# Worked problems in binder design: a nanobody against the prefoldin alpha subunit

Target, the prefoldin alpha subunit from Chytridiomycetes (possibly one domain of it): MALTPEVAQKVLTEIQNKIVETSRQLSIVRAQLSTRDREKRVCELTVKELASLDSNTGSYRAVGKMFIQEPLPGLIKELETRKQESEREAKNFERAAGKLERDLNDAQNTWKEIMHRAKPAA

Starting binder, a nanobody: QVKLEESGGGLVQAGGSLRLSCAASGSISDILMVGWFRQAPGKEREFVADIMWNGSSTYYADSVKGRFTIYRDNYKNTVYLQMNSLKPEDTAVYYCNALLLSSGKHYWGQGTQVTVSS

The predicted pose of the binder on its target:
């Protein structure tokens, strides 16, 4: 279907607004994903470090009163839970980012197609 | 705060159709994506389909692809799941779900029962 200059301009404006909004959301989602990936890595490293201390606690038990009670195993479990939550949230944002990228690409291709058909109308 | 209200479940014969609705209210600007999950008795909750709240990109589980269609109505802030060619193995409680931009967490509706008889 042939587009009049006025219809083409209105459609191009609507698509441009879609591109801007989709790009804005994608930027936010990528920042959220980066935050969750960073949180996961911190949890992983902390658990690894605490597990190293736990394996070395035998001498503390031999010294007696320096024995550390249940807090280390509970803390490790808590960190593993946080790591798993960060992984799930990252997966959610990663899936959403993929969809936003697809929507953005589709909008950009539509804009380009209309521009090629409409530019002589000026 | 987001609120999700599911409806449209019921009893239907194999080969029939149902349309589920998920109406969102409250802080809907925090919704990034809406989806449907289902849980049959004694089984884990499984993904069915999802759609971007402010877009058109969708995704379907292989088991429902070609039979189910997810779409939304911006005027009613409602996402629909059109279920065609229903099979007894589609019997489950269907949950609407919103992925929130601010938290990356899923907010769940109360669920609606779908029962497909042979």
């Amino acid at each position: 279907m042939a587009l009049t200059p006025e219809v083409a301009q209105k459609v191009l404006t609507e698509i441009q607004n879609k591109i801007v909004e989709t790009s804005r959301q994608l930027s936010i989602v990528r920042a959220q994903l980066s935050t969750r990936d960073r949180e996961k890595r911190v949890c992983e490293l902390t658990v690894k470090e605490l597990a190293s201390l736990d394996s070395n606690t035998g001498s503390y038990r031999a010294v007696g009163k320096m024995f550390i009670q249940e807090p280390l195993p509970g803390l490790i479990k808590e960190l593993e839970t946080r790591k798993q939550e960060s992984e799930r949230e990252a997966k959610n944002f990663e899936r959403a980012a993929g969809k936003l990228e697809r929507d953005l690409n589709d909008a950009q291709n539509t804009w380009k197609e209309i521009m090629h058909r409409a530019k002589p109308a000026a | 705060q987001v609120k999700l209200e599911e409806s449209g479940g019921g009893l239907v014969q194999a080969g029939g159709s149902l349309r589920l609705s998920c109406a969102a209210s409250g802080s809907i600007s925090d919704i990034l994506m809406v989806g449907w999950f289902r849980q049959a008795p004694g089984k884990e909750r499984e993904f069915v389909a999802d759609i971007m709240w402010n877009g058109s990109s969708t995704y379907y589980a292989d088991s429902v692809k070609g039979r189910f269609t997810i779409y939304r109505d911006n005027y009613k802030n409602t996402v629909y799941l059109q279920m065609n060619s229903l099979k007894p193995e589609d019997t489950a409680v269907y949950y609407c779900n919103a992925l929130l931009l601010s938290s990356g967490k899923h907010y769940w509706g109360q669920g609606t029962q779908v029962t497909v008889s042979s």

Prefoldin is a chaperone that passes unfolded proteins on to a chaperonin. Every structure and binding outcome below is computed; nothing here was measured at the bench. Residues are numbered sequentially along each chain as shown, not by an antibody scheme.

The site lies on two helical stretches of the target. One supplies K18, I28, V29, Q32 and R36; the other supplies E89, N92, R95, A96, K99, L100 and D103. It is rich in charge, with a few greasy patches between.

The starting binder meets it with all three loops. In CDR1, L32 rests on V29 and A96, and M33 on K99. In CDR2, D50 forms salt bridges with R95 and K99, M52 covers K99 and L100, the backbone of N54 hydrogen-bonds to K18, and S57 hydrogen-bonds to D103 and the backbone of K99. In CDR3, L99 touches N92, L101 touches I28, K105 pairs with E89, H106 hydrogen-bonds to N92, and the backbones of L101 to G104 hydrogen-bond to Q32, R36 and N92.

Each candidate applies its mutations to the template, the best design so far. The template changes only when a candidate is predicted to beat it.

## S102->R

True or false: S102->R would cost the binder some of its predicted binding to the target.

True, and the predicted loss is large. S102 sits in CDR3, where its backbone hydrogen-bonds to the target's Q32. With arginine there, the model finds no binding arrangement it can trust, so there are no new contacts to read and the cause stays open. The template keeps S102.

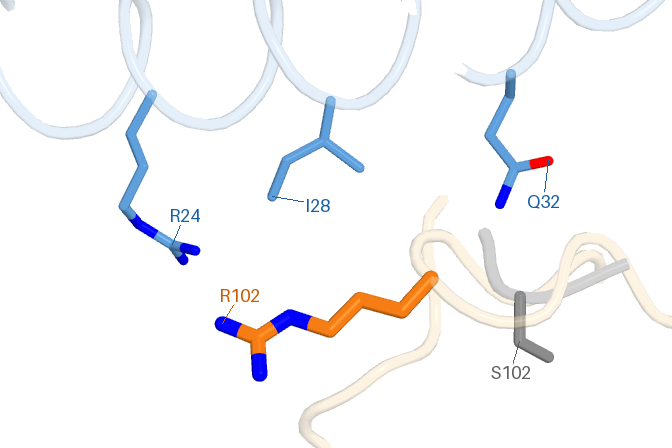
S102->R close up, with the old side chain in gray, the new one in orange and the target's R24, I28 and Q32 in blue. Here and below, any dashes link polar atoms that lie close in one sampled model; the discussion ignores those that don't recur across predictions.

## N54->S

Can you tell me whether the N54->S candidate is better than the template, worse, or the same for predicted binding?

Much worse. N54 is in CDR2, and its backbone hydrogen-bonds to the target's K18. Serine is smaller and still polar, yet the prediction no longer settles on a reliable docked position. That old contact came from the backbone, which serine also has, so the contacts don't explain the drop. N54 stays.

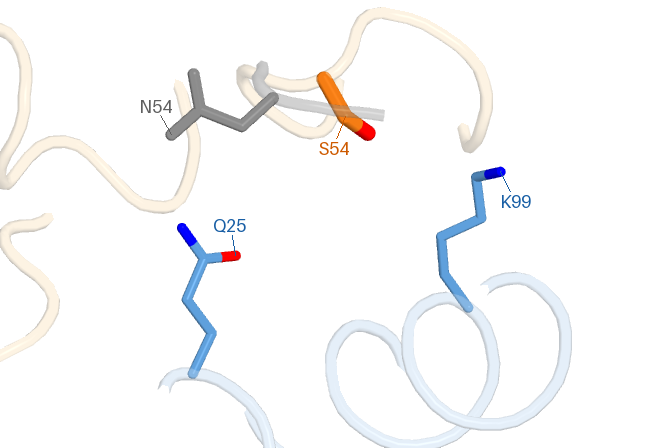
N54->S close up, with the target's Q25 and K99.

## M33->L

What is the predicted binding outcome of M33->L?

A large reduction. M33, in CDR1, lies against the target's K99. Leucine is also greasy and not very different in size, but the complex can no longer be placed with confidence. Nothing in the known contacts accounts for so big an effect from so mild a swap. M33 stays.

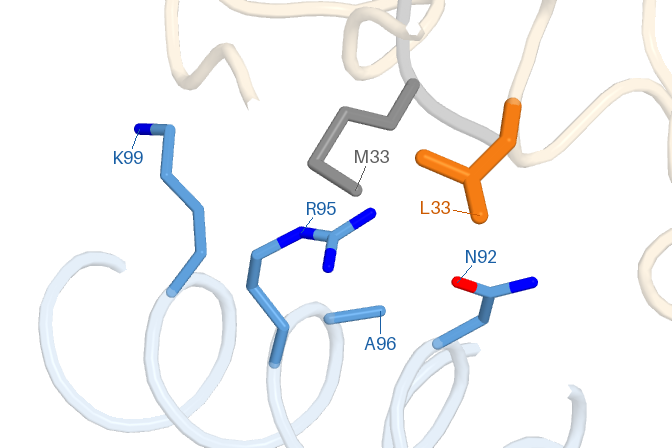
M33->L close up, with the target's N92, R95, A96 and K99.

## I28->T + M52->F + N54->S + S56->G

Is this predicted to be a worse binder after I28->T + M52->F + N54->S + S56->G than the template is?

Yes, it is predicted to bind worse, and the whole binder shifts on the target. I28, in CDR1, has no steady contact before or after. In CDR2, F52 now covers R95, A96 and K99 where M52 covered K99 and L100; S54 only grazes K99, without the backbone bond to K18; and G56 gives up a slight touch on D103. H106 gains a hydrogen bond to E89, but L32 leaves V29, D50 loses its salt bridge with K99, and S57 loses its hydrogen bond to D103. The lost polar contacts are a likely reason, though no single mutation can be blamed. None is carried forward.

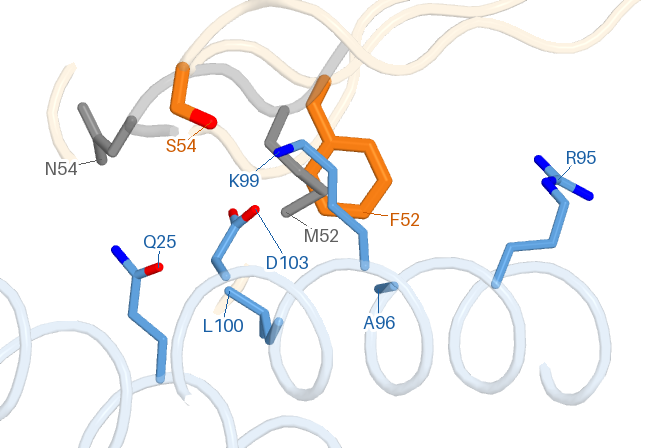
M52->F and N54->S close up, with the target's Q25, R95, A96, K99, L100 and D103.

## S56->G

I was wondering whether you might tell me if S56->G is predicted to make this a weaker binder of the target.

Yes, a much weaker one. S56 is a CDR2 residue that only just reaches the target's D103, and with glycine the model has no dependable docked position to offer. So slight a contact can hardly account for the loss. Glycine makes a backbone more flexible, so a looser loop is one possible reason. S56 stays.

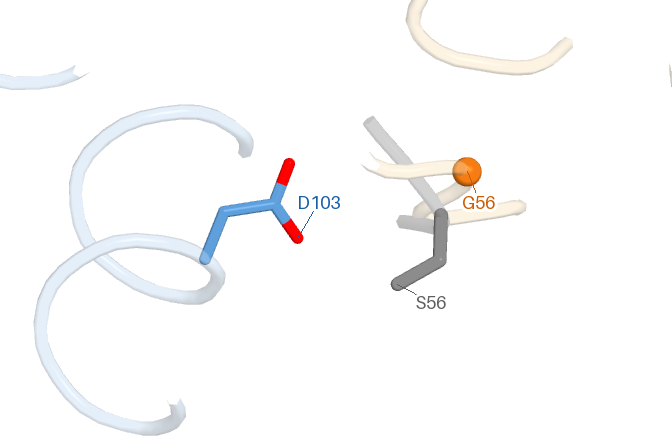
S56->G close up, the variant laid onto the earlier design's pose, with the target's D103.

## S57->F

Is S57->F predicted to be harmful or helpful to the complex with the target?

Harmful, by a wide margin. S57 is among the busiest CDR2 residues: its side chain hydrogen-bonds to D103 and to the backbone of K99, and its own backbone also bonds to D103. Phenylalanine leaves the prediction without a trustworthy arrangement. Its side chain is bulky and cannot hydrogen-bond as serine's does, which probably suits this polar corner badly. S57 stays.

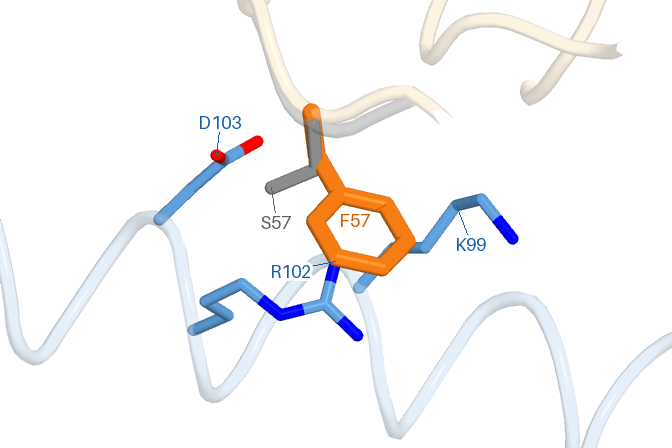
S57->F close up, the variant laid onto the earlier design's pose, with the target's K99, R102 and D103.

## S102->Q

True or false: S102->Q would cost the binder some of its predicted binding.

True, binding is predicted to fall. Q102 keeps the CDR3 backbone bond to the target's Q32 and also lies along I28, while H106 gains a hydrogen bond to E89. Against that, the neighboring S103 loses its backbone bond to R36. That loss may matter, but the contacts on their own look nearly balanced and don't settle the question. S102 stays.

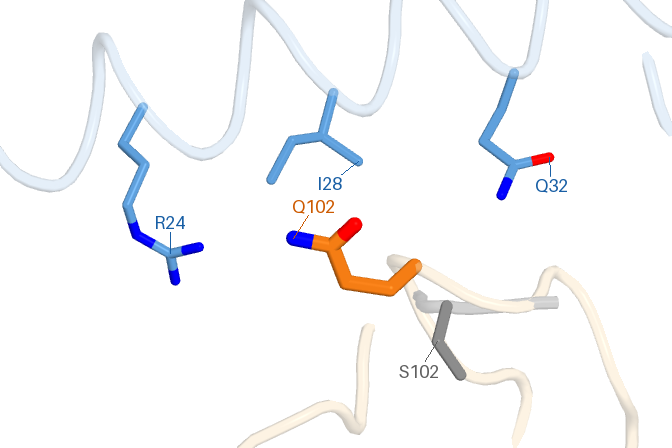
S102->Q close up, the old binder laid onto the new pose, with the target's R24, I28 and Q32.

## L32->V + T58->S + S103->N + G104->D

Is the L32->V + T58->S + S103->N + G104->D candidate better than the template, worse, or the same for predicted binding?

Much worse. In the template, L32 rests on V29 and A96, T58 lightly touches K99, and the backbones of S103 and G104 bond to R36 and N92. With all four changed, no docked position is convincing, so the new residues' contacts can't be read. Valine offers less greasy surface than leucine, which may contribute, but the four mutations can't be told apart. The template is unchanged.

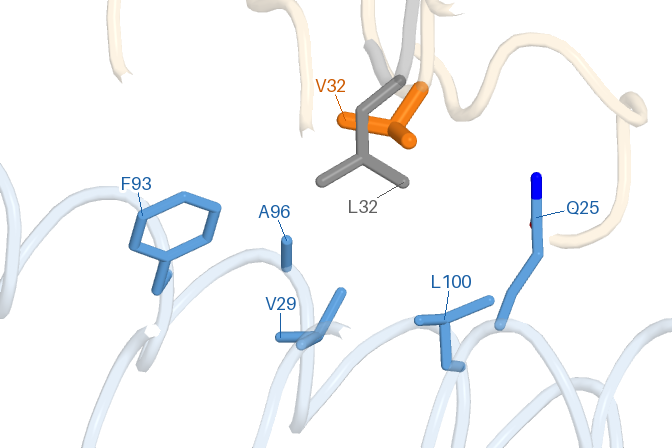
L32->V close up, the variant laid onto the earlier design's pose, with the target's Q25, V29, F93, A96 and L100.

## S103->T

What is the predicted binding outcome of S103->T?

An improvement. S103 sits in CDR3, and its backbone hydrogen-bonds to the target's R36. T103 makes the same bond, so the listed contacts don't show where the gain comes from. Threonine is serine with one extra methyl group, and a slightly stiffer loop is a possible reason, no more. T103 joins the template.

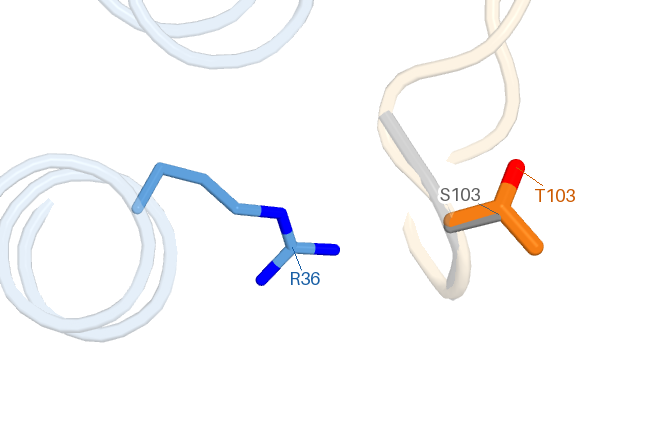
S103->T close up, with the target's R36.

## M33->F + M52->N + N54->S + S102->R

Is this predicted to be a worse binder after M33->F + M52->N + N54->S + S102->R than the template is?

No, it is predicted to bind better. F33 spreads over A96, K99 and L100, where M33 met only K99. N52 trades M52's greasy contact with K99 and L100 for a hydrogen bond to Q25. S54 hydrogen-bonds to E21 and Q25, where N54 had only brushed Q25. R102 keeps the backbone bond to Q32 and adds one to R36. Y59 now leans on K99 and hydrogen-bonds to D103, while L32 gives up V29, F93 and A96.

The broader aromatic contact and new polar bonds probably outweigh L32's losses. N54->S and S102->R each did badly alone on an earlier template, so their value seems to depend on the company they keep. All four mutations are carried forward.

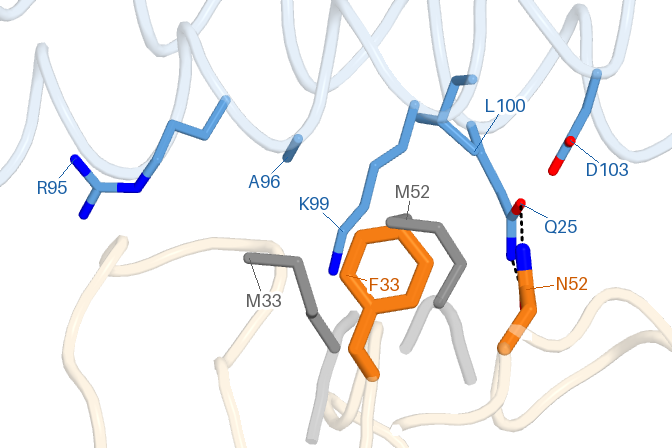
M33->F and M52->N close up, with the target's Q25, R95, A96, K99, L100 and D103.

## H106->Q

I was wondering whether H106->Q is predicted to make this a weaker binder of the target.

Yes, a weaker one. H106, near the end of CDR3, has only light contact with N92 and R95 in the current template. Q106 rests more firmly on N92, but nearby K105 loses its salt bridge with the target's E89. Losing that pairing of opposite charges is the likely cost. H106 stays.

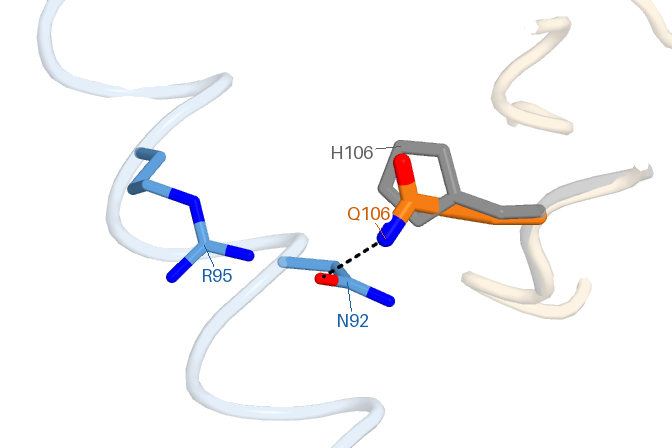
H106->Q close up, with the target's N92 and R95.

## S54->E

Is S54->E predicted to be harmful or helpful to the complex?

Harmful. S54, in CDR2, hydrogen-bonds to the target's E21 and Q25. E54 instead brings a negative charge close to E21, which is negative too, and K105 again loses its salt bridge with E89. Repulsion between like charges is the probable reason. S54 stays.

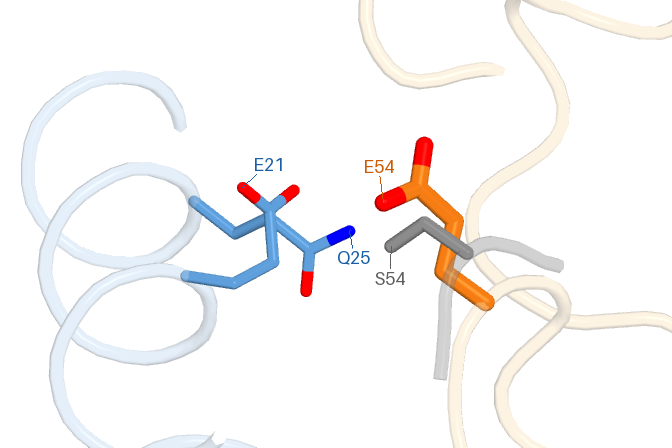
S54->E close up, with the target's E21 and Q25.

## G55->T

True or false: G55->T would cost the binder some of its predicted binding.

False; it is predicted to gain binding. G55 sits in CDR2 beside S54 and has no steady contact with the target. T55 rests against K18 and E21, so a position that did little now adds contact. The extra surface is a plausible reason for the gain. T55 joins the template.

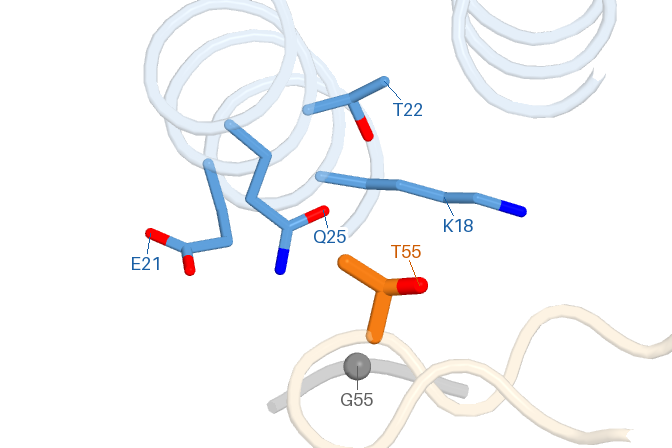
G55->T close up, with the target's K18, E21, T22 and Q25.

## G104->S

Is the G104->S candidate better than the template, worse, or the same for predicted binding?

Worse. G104 is a CDR3 residue whose backbone hydrogen-bonds to the target's N92. S104 touches E89 instead, and H106 moves onto N92. Meanwhile L99 leaves N92, T103 loses its backbone bond to R36, and K105 loses its salt bridge with E89. Even a small side chain here seems to disturb the loop around it. G104 stays.

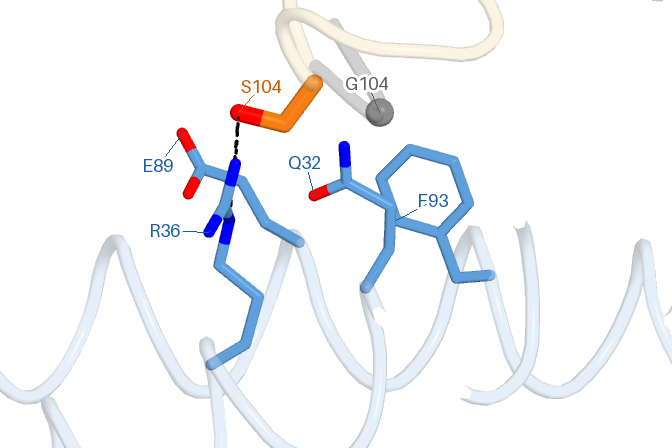
G104->S close up, with the target's Q32, R36, E89 and F93.

## L32->R + Y59->D + L99->P + L101->I

What is the predicted binding outcome of L32->R + Y59->D + L99->P + L101->I?

A large reduction, with the binder moved on the target. L32 had rested on Q25; R32 comes close to R24, which is also positive. D59 forms a salt bridge with R95 and still touches K99, but loses Y59's hydrogen bond to D103. P99 drops L99's contact with N92. I101 reaches further than L101 did, adding V29, F93 and a backbone bond to Q32.

Elsewhere, F37 and F47 pick up N92 and R95, D50 swaps its salt bridge from K99 to R95, and F33 leaves A96 and K99. The like charges at R32 and R24 may be part of the trouble, but the mutations came together. The template is unchanged.

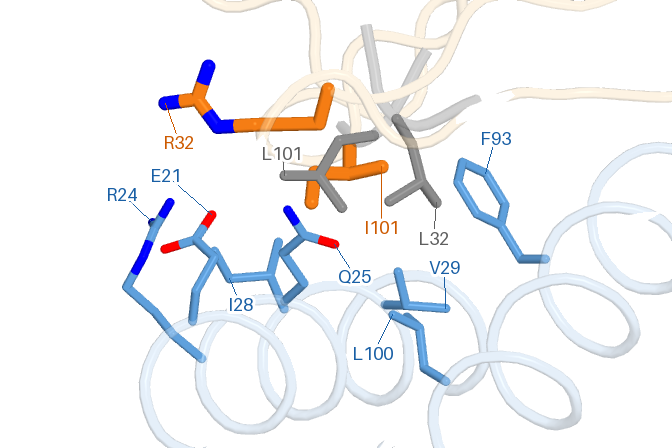
L101->I and L32->R close up, with the target's E21, R24, Q25, I28, V29, F93 and L100.

## F33->P + Y59->I + R102->L + K105->E

Is this predicted to be a worse binder after F33->P + Y59->I + R102->L + K105->E than the template is?

Yes, far worse. In the template, F33 covers A96 and K99, Y59 touches K99 and hydrogen-bonds to D103, R102 lies on I28 with its backbone bonded to Q32, and K105 pairs with E89. The changed binder has no docked position the model can stand behind. K105->E would set a negative charge where a positive one had met E89, a likely handicap, though its share can't be separated from the others. The template is unchanged.

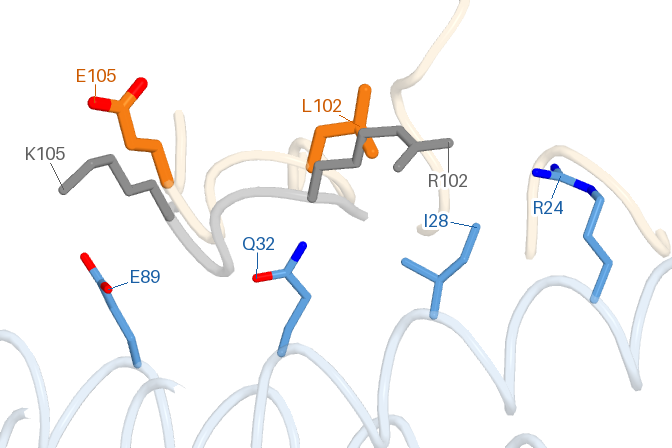
R102->L and K105->E close up, the variant laid onto the earlier design's pose, with the target's R24, I28, Q32 and E89.

## L32->F + S54->P + S57->K + L100->T

I was wondering whether L32->F + S54->P + S57->K + L100->T is predicted to make this a weaker binder.

Yes, a weaker one. F32 spreads from Q25 onto V29, F93, A96 and L100, L99 gains F93, and L101 gains a backbone bond to Q32. But P54 loses S54's hydrogen bond to E21, and K57 touches D103 without the hydrogen bonds S57 made to K18 and D103. T100 grazes F93 just as L100 did. In CDR3, the backbone bonds to R36 and N92 and the K105 salt bridge with E89 all go. The added greasy contact probably doesn't repay those polar losses, whichever mutation causes them. None is kept.

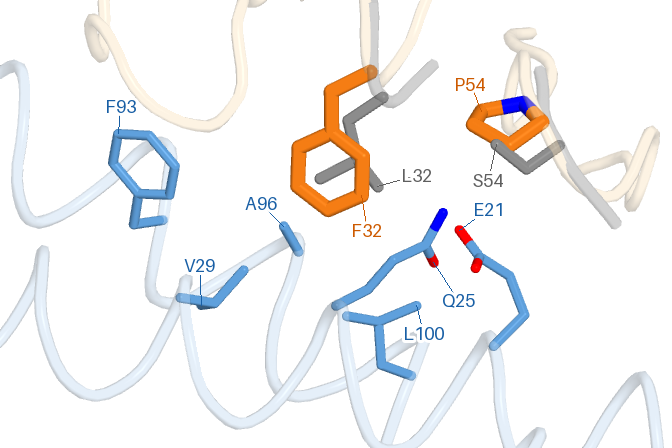
L32->F and S54->P close up, with the target's E21, Q25, V29, F93, A96 and L100.

## The design that remains

The best design is therefore the template after G55->T. It carries M33->F, M52->N, N54->S, G55->T, S102->R and S103->T, and is predicted to bind far better than the starting binder.

Best design: QVKLEESGGGLVQAGGSLRLSCAASGSISDILFVGWFRQAPGKEREFVADINWSTSSTYYADSVKGRFTIYRDNYKNTVYLQMNSLKPEDTAVYYCNALLLRTGKHYWGQGTQVTVSS

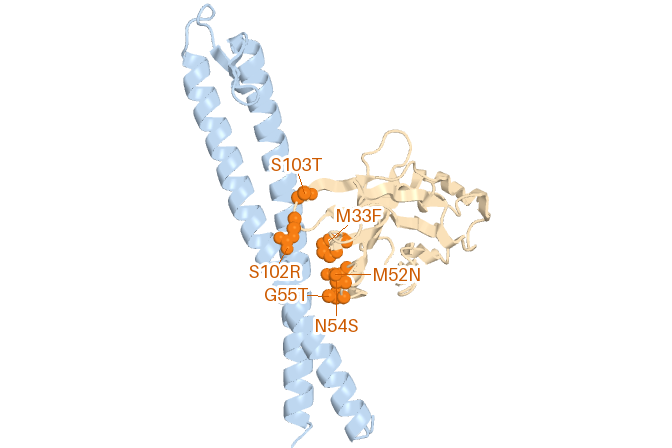
The whole final complex, with the target in pale blue, the binder in pale orange and the side chains that differ from the start as orange spheres.

## What this target wants from a binder

The predictions favor a binder that answers the target's charges and keeps its polar bonds. Opposite E89 they favor a positive residue, K105: three single mutations elsewhere that broke this salt bridge were all predicted to weaken binding. D50 plays the matching role toward K99, though it was never mutated.

In CDR2, a small polar residue suits position 54 beside E21, at least alongside F33 and N52; glutamate there is disfavored. Threonine at 55 helps on its own. S56 and S57 are best left alone, with glycine at 56 and phenylalanine at 57 both costly. Y59 serves K99 and D103, and its replacements appeared only in failed groups.

In CDR1, a broad aromatic at 33 over A96 and K99 looks favorable, though it arrived with other mutations. Leucine at 32 outlasted valine, arginine and phenylalanine, none of them tested alone.

In CDR3, the backbone bonds to Q32, R36 and N92 call for a loop that keeps its shape. Threonine at 103, glycine at 104 and histidine at 106 are favored. Position 102 depends on context: arginine fails alone on the starting binder but belongs to the best design. L99 and L101 supply greasy contact, but were changed only in a group.

Above all, the predictions warn against placing like charges together, and against buying greasy surface with lost polar bonds.